Engineer: The target is insulin-like growth factor-binding protein 7 from Percomorphaceae, possibly just one domain: LNSVCLPPAPVIVTPPGQVYNVSGSQVYLSCEAVGVPTPVLTWRKVLGGKRKAALLPGDRDNLAIQTRGGPEKHQVTGWVLISPLTEEEDGSYECHAFNSKGEASAIGEIHLVESIDEIKTGLKEDEL

The starting binder is this nanobody: QVQLQESGGGLVQPGGSLRLSCAASGDTSHPLLTGWYRQAPGHQRELVAVKEGRYRTDYTESVKGRFTISRDNARKMVYLQMNSLKPEDTAVYYCNAEIIQQRGGLVSVDDYWGQGTQVTVSS

Modelled complex:
């Protein structure tokens, strides 16, 4: 370890990004946090209309959560795994890390697109 | 700071059409929900149309089949196409957005409103 020790309050060092794929595909989001003591990492799907965010995995058959890390490294990595991708999973996801010293969050996004061309370019411009 | 600006309102005869536009500026990298509301004099503001993500769209019953909400993420624009307009559609129309913001390592869902654009449908 360098002279600047790992932080007590959690820090997300690898936030989830944006992923794009078509219906029926397999996708994942990943998130990595550090802290002392090692943070607990959870995932929520963010819902609009002032609804409470949904703690994952919930009861969906196509969605699983995986977590890896160890207390000796003060690090945790989490994944949201989705197979097959459907319209229900399109949206924004919060990676939340917490321990007794604090918390941190970051946003990832899953974009269900209609075609392979949209995967290469992101979103179709003719969504209007 | 996110700002929303509506345009496209005006005076139109019954049966006519208008397209409202809403331009967003500021940090809009994580939009969650966009919508249109309206308020007639002496009435409460009511939902007209809402879009959550790419695939979830809903409308108040009185406008179904006549109004269409759409979004252009590249131009940061939200639209409301209003067809077959009726006098009861007369109101100030407001653009609304819920946007996920990251501040100080934490996440919140913030609510933003435009100043409104007047739509008047009269014979």
């Amino acid at each position: 370890l360098n002279s600047v020790c790992l932080p007590p309050a959690p820090v997300i060092v690898t936030p989830p990004g944006q992923v794009y794929n078509v219906s029926g595909s397999q996708v994942y989001l990943s998130c990595e946090a550090v802290g002392v003591p090692t943070p607990v990492l959870t995932w929520r799907k963010v819902l609009g209309g002032k609804r409470k965010a949904a703690l994952l995995p919930g009861d969906r058959d196509n969605l699983a959560i995986q977590t890896r890390g160890g207390p000796e490294k003060h690090q945790v990595t989490g994944w949201v795994l989705i197979s097959p991708l459907t319209e229900e999973e399109d949206g924004s996801y919060e990676c939340h890390a917490f321990n007794s010293k604090g918390e941190a969050s970051a946003i990832g996004e899953i974009h269900l697109v209609e075609s392979i061309d949209e995967i290469k370019t992101g979103l179709k411009e003719d969504e209007l | 700071q996110v700002q929303l600006q509506e345009s496209g309102g005006g005076l139109v005869q019954p049966g006519g059409s208008l397209r409202l536009s809403c331009a967003a500026s500021g940090d809009t990298s994580h939009p969650l929900l966009t919508g249109w509301y309206r308020q007639a004099p002496g009435h409460q503001r009511e939902l007209v149309a809402v879009k959550e993500g790419r695939y979830r769209t809903d409308y108040t019953e009185s406008v179904k089949g006549r109004f269409t909400i759409s979004r252009d993420n590249a131009r940061k624009m939200v639209y409301l196409q209003m067809n077959s307009l009726k006098p009861e559609d007369t109101a100030v129309y407001y653009c609304n957005a819920e946007i996920i913001q990251q501040r100080g390592g934490l996440v919140s869902v913030d609510d933003y409103w435009g100043q409104g654009t007047q739509v008047t449908v009269s014979s």

How does it sit?

Analyst: Numbering sequentially along each chain, CDR1 rests on the target's V46–G48 loop and reaches I107 and E109. CDR2 meets target G48, R51 and a largely acidic patch around D90. CDR3 follows the target's E103–I107 strand. All structures and binding changes here are computed, not measured.

Engineer: The first trial is Y55E. Binder Y55 packs against target E87, D90 and L112, hydrogen-bonding to L112's backbone. Is the replacement tolerated?

Analyst: No, predicted affinity falls sharply, and no reliable pose emerges. Glutamate probably suffers both from losing the ring and from facing acidic neighbors.

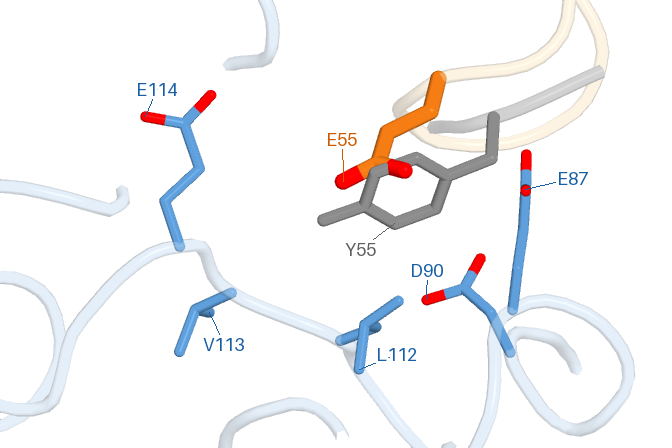
Y55E near target E87, D90 and L112, with the old side chain gray, the new orange and target residues blue. Here and below, any dashes link polar atoms that lie close in one sampled model; a bond that most other predictions lack is treated as absent in the text.

Engineer: Binder L32 touches target V46–G48, R54 pairs with E118, I100 touches V46 and I107, and L106 touches E103 and A104. Does L32I/R54S/I100D/L106P do anything to binding?

Analyst: Yes, it greatly weakens predicted binding. S54 hydrogen-bonds to target D90 and H111, but the salt bridge goes and the other replacements each pack less. Aspartate may also suit that hydrophobic spot poorly.

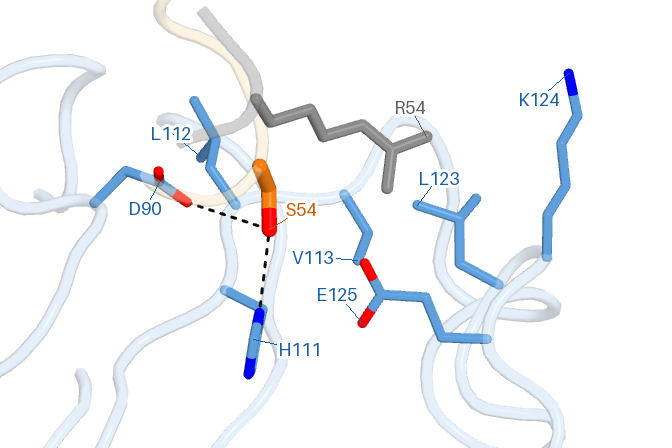
R54S beside target D90 and H111.

Engineer: Binder E52 bonds to target G48's backbone and R51, while Q102 grazes S105–I107. Does E52L/Y55L/Q102F/L106M bind more tightly than the template, our best design so far?

Analyst: No, far less tightly in the prediction, with no dependable pose. Leucines cannot make the side-chain bonds of binder E52 and Y55, a plausible cause.

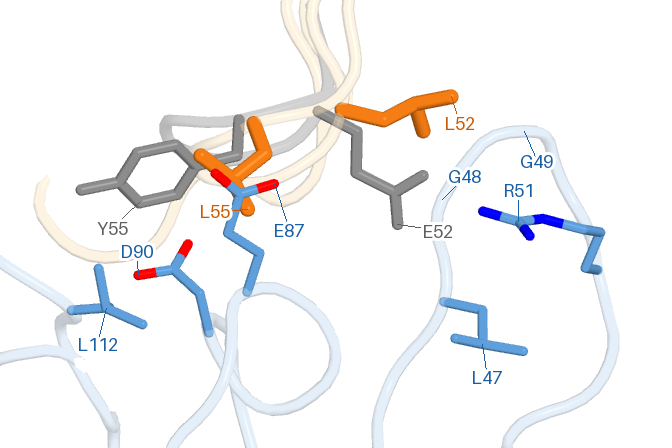
Y55L and E52L laid onto the earlier pose, near target G48, R51 and L112.

Engineer: Binder L33 rests against target G48. Does L33I reduce the hold?

Analyst: Yes, the modelled hold is much reduced. I33 still touches G48, but binder L32 loses target L47, and R54 its backbone bond to D90. Branching near the backbone may disturb the fit.

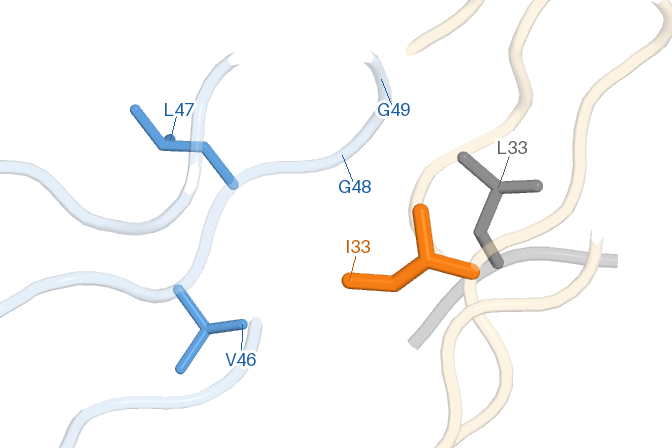
L33I beside target V46–G49.

Engineer: At that same position, say whether L33K raises binding.

Analyst: It doesn't; predicted binding drops steeply and the pose becomes uncertain. A long, charged side chain may fit badly against the target's glycines.

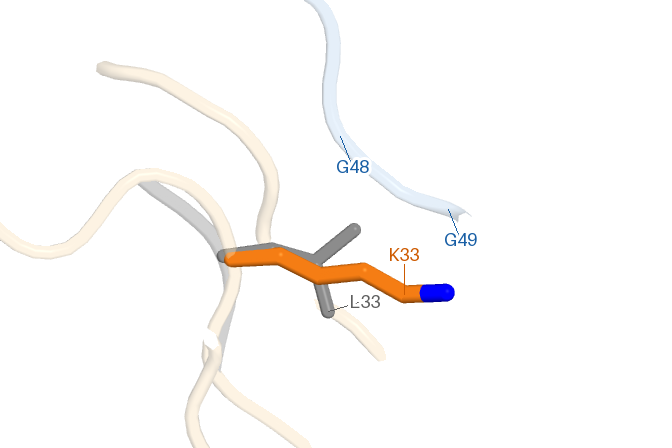
L33K laid onto the earlier pose, beside target G48 and G49.

Engineer: Binder K51 skims target E127, and R56 pairs with E88. Give me a call on K51R/Y55Q/R56K/L106F: keep, cut or indifferent?

Analyst: Cut; computed binding is far worse, without a trustworthy pose. The lysine and arginine swaps preserve charge, so losing binder Y55 is a suspect, though not isolated.

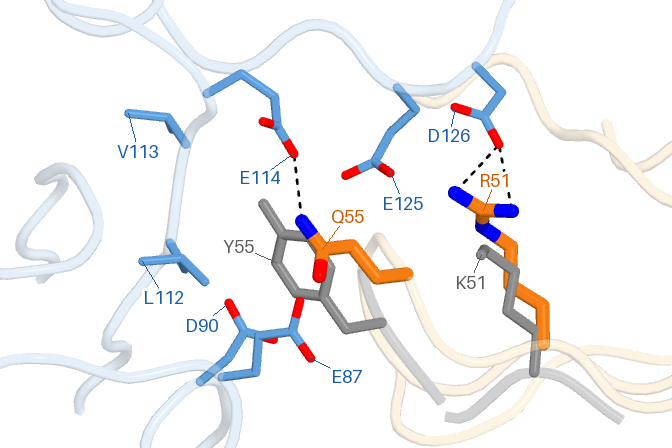
Y55Q and K51R with target E87, D90, L112 and D126.

Engineer: Binder G105 bonds backbone to backbone with target S105, and V107 packs against S105 and I107. Is R56N/Q102Y/G105H/V107F tolerated?

Analyst: No, predicted affinity declines. Y102 bonds to target I107's backbone and F107 additionally reaches V46 and E94, but N56 loses the salt bridge. That loss, or crowding along the strand, may outweigh the gains.

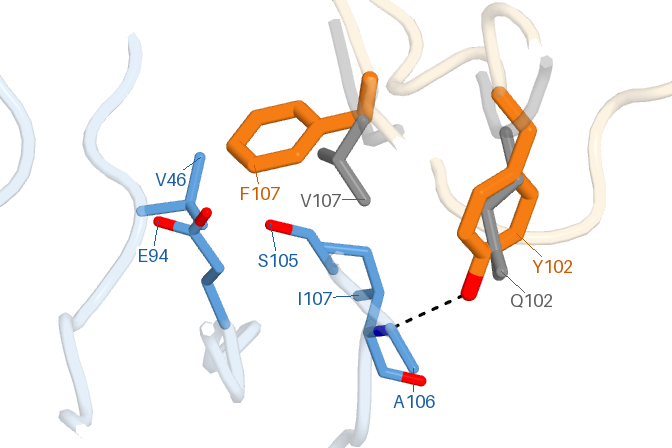
V107F and Q102Y against target V46, E94 and S105–I107.

Engineer: Binder S29 brushes target E109. Does S29D/K51G/G105R/L106P, which also alters the strand contacts, affect binding?

Analyst: Yes, modelled binding weakens greatly. R105 touches target E103 but loses the backbone bond to S105, and P106 merely grazes E94. CDR3 seems to slip off the strand.

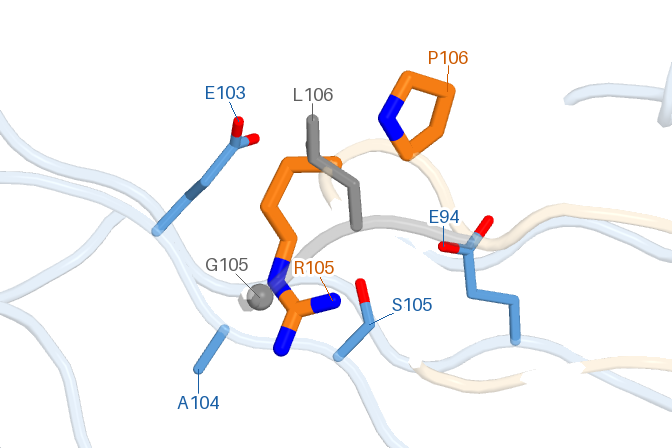
L106P and G105R near target E94 and E103–S105, with the old binder laid onto the new pose.

Engineer: Binder L33 meets target G48, I100 meets V46 and I107, Q101 has no lasting contact, and Q102 grazes the strand. Does L33A/I100H/Q101V/Q102Y bind more tightly than the template?

Analyst: Yes, it is predicted to bind more tightly and becomes the template. H100 keeps the packing and hydrogen-bonds to target S92, while Y102 packs against A106 and bonds to I107's backbone. A33 only brushes the glycines, V101 stays unengaged, and binder H30 loses its contacts. The new bonds plausibly help, but no replacement earns individual credit.

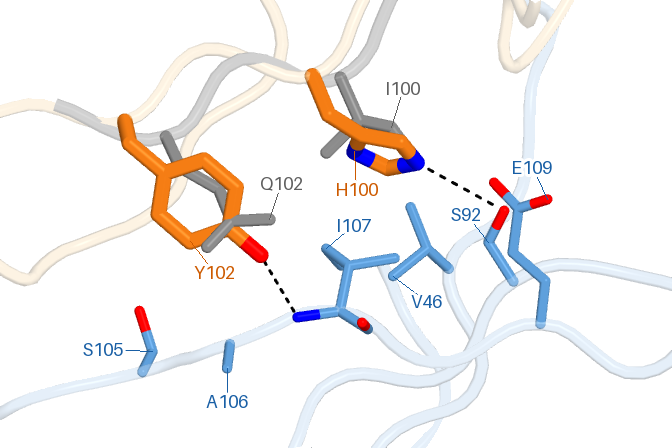
I100H and Q102Y with target V46, S92, A106 and I107.

Engineer: Binder E52 holds target L47, G48 and R51, N96 bonds to K50, and L106 and V107 line the strand. Does E52Y/N96D/L106R/V107M reduce the hold?

Analyst: Yes, the predicted hold is greatly reduced, with no settled pose. Removing the charge opposite target R51 could contribute.

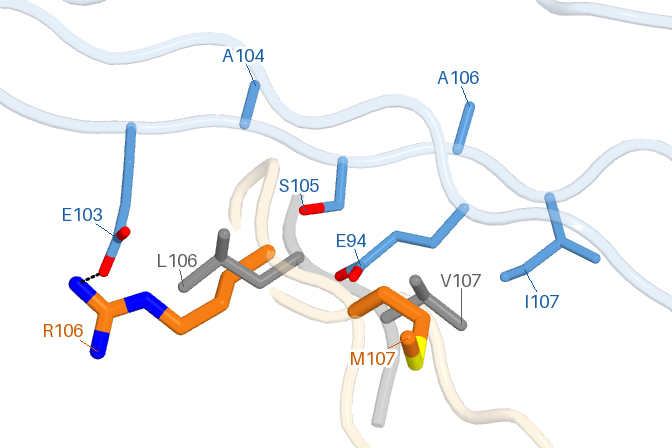
V107M and L106R near target E94 and E103–I107.

Engineer: Binder V50 grazes target G49, and R56 now sits against the like-charged R51. Say whether V50P/Y55R/R56K/L106Q raises binding.

Analyst: It doesn't; computed binding is far lower. The binder lands differently, with Q106 on target V19, V27 and Y28 and the other replacements out of steady contact. Proline may distort CDR2 just as its tyrosine is lost.

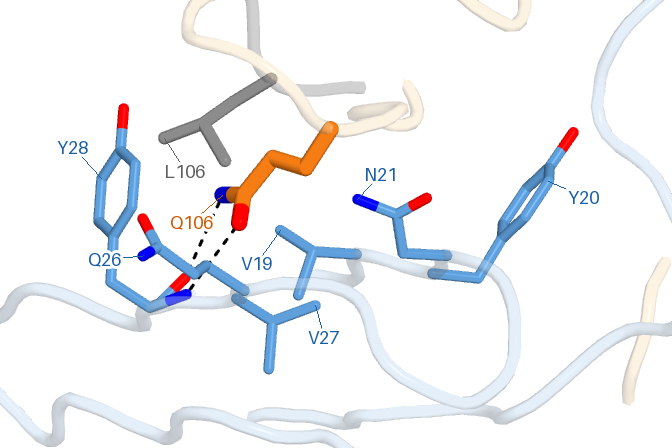
L106Q near target V19, V27 and Y28, with the old binder laid onto the new pose.

Engineer: Binder E98 bonds to target G49's backbone and K50, while Y102 and V107 grip the strand. What is your call on Y55N/E98L/Y102L/V107Y?

Analyst: Cut; predicted binding worsens severely and no credible pose remains. Several anchors change together, so the cause cannot be narrowed down.

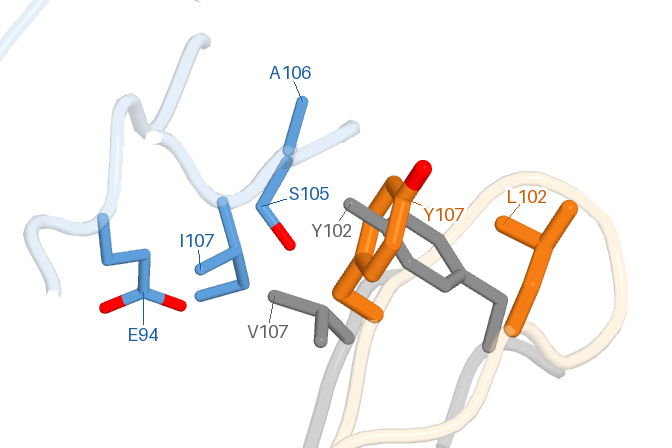
V107Y and Y102L beside target E94 and S105–I107.

Engineer: Binder R54 pairs with target E118, and H100 bonds to S92. Is R54Y/R56T/H100L/G105N tolerated?

Analyst: No, much of the modelled affinity is lost. The pose shifts, both bonds disappear, and binder D111 lets go of target K50. N105 keeps its backbone bond, so the missing side-chain bonds are likelier causes.

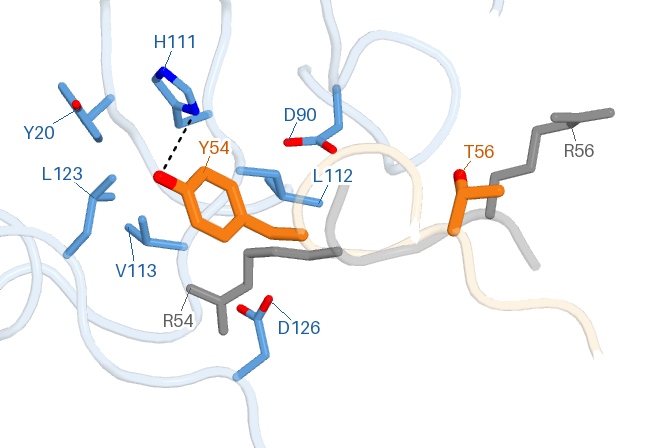
R54Y and R56T near target D90, H111 and L112.

Engineer: Binder V107 touches target E94 and S105–I107, bonding through its backbone to S105. Does V107A do anything to binding?

Analyst: Yes, it strengthens predicted binding, giving a new template. A107 keeps that bond and still packs against target S105 and I107, while binder A24, T28 and P31 gain contacts with the target's tail, E127 and L128. A smaller side chain may let the binder settle better.

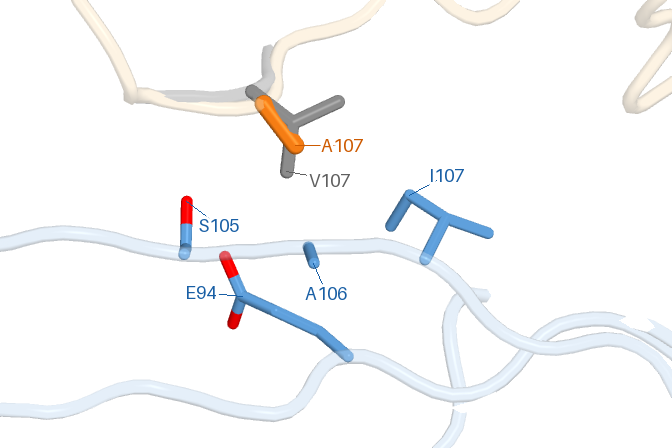
V107A beside target E94 and S105–I107.

Engineer: Binder E52 still holds target L47, G48 and R51. Does E52L alone bind more tightly than the template?

Analyst: No, it is expected to bind far less tightly, and the pose is unreliable. This isolated replacement suggests that glutamate's hydrogen bond and salt bridge anchor the target loop.

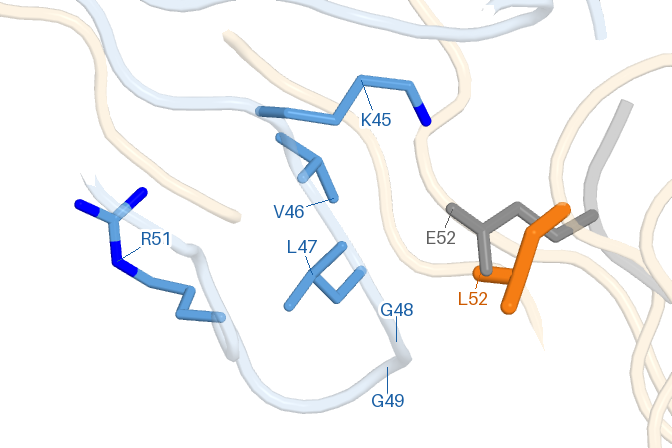
E52L near target L47, G48 and R51.

Engineer: Binder Y55 still lies against target E87, D90 and L112. Does Y55T reduce the hold?

Analyst: Yes, the predicted hold is reduced. T55 touches the same residues and makes a backbone bond to D90, but the bond to L112 goes, as does binder R54's salt bridge with target E125. Threonine probably fills the site less well than a ring.

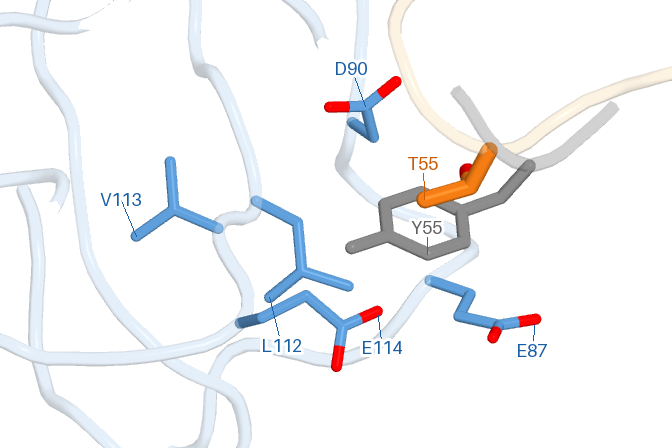
Y55T beside target E87, D90 and L112.

Engineer: Binder S29 skims target E127, L32 covers V46–G48, and I99 has no steady partner. Say whether S29L/L32F/Y55F/I99V raises binding.

Analyst: It doesn't; predicted binding is about flat, so the template stays. F55 keeps tyrosine's packing without its hydrogen bond, F32 touches only target V46, and L29 gains a backbone bond to L128. The ring may matter more than the hydroxyl, though gains could mask losses.

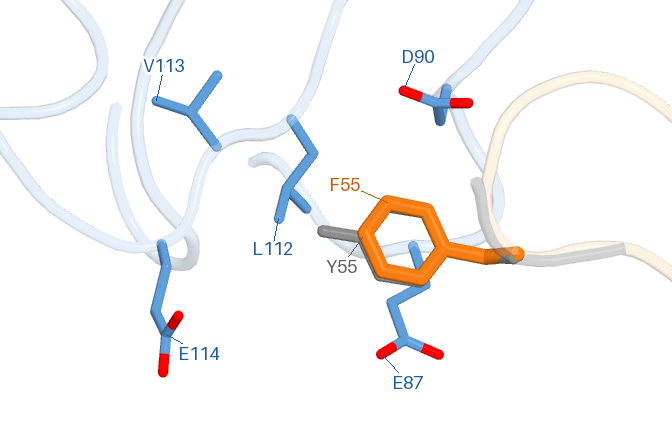
Y55F beside target E87, D90 and L112.

Engineer: Which design is best overall?

Analyst: The one carrying L33A/I100H/Q101V/Q102Y/V107A, predicted to bind better than the start, with a confidently modelled interface: QVQLQESGGGLVQPGGSLRLSCAASGDTSHPLATGWYRQAPGHQRELVAVKEGRYRTDYTESVKGRFTISRDNARKMVYLQMNSLKPEDTAVYYCNAEIHVYRGGLASVDDYWGQGTQVTVSS

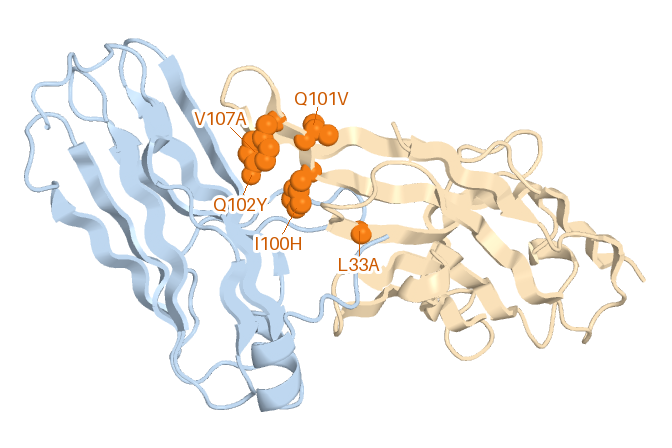
The final complex, with the target pale blue, the binder pale orange and changed side chains as orange spheres.

Engineer: What does this target want from a binder?

Analyst: At the target's G48–R51 loop, the predictions favor acidic partners: binder E52 for R51, and probably E98 and D111 for K50. At target E87, D90 and L112, they favor an aromatic ring at binder position 55, with R54 reaching nearby glutamates.

Along the target's strand, they favor preserved backbone bonds from binder positions 105 and 107, and alanine over valine at 107. Binder H100 and Y102 add hydrogen bonds and packing, but are supported only as a group with A33 and V101.

They disfavor isoleucine or lysine at binder position 33, leucine at 52, and glutamate or threonine at 55. Extra contacts alone do not guarantee better predicted binding.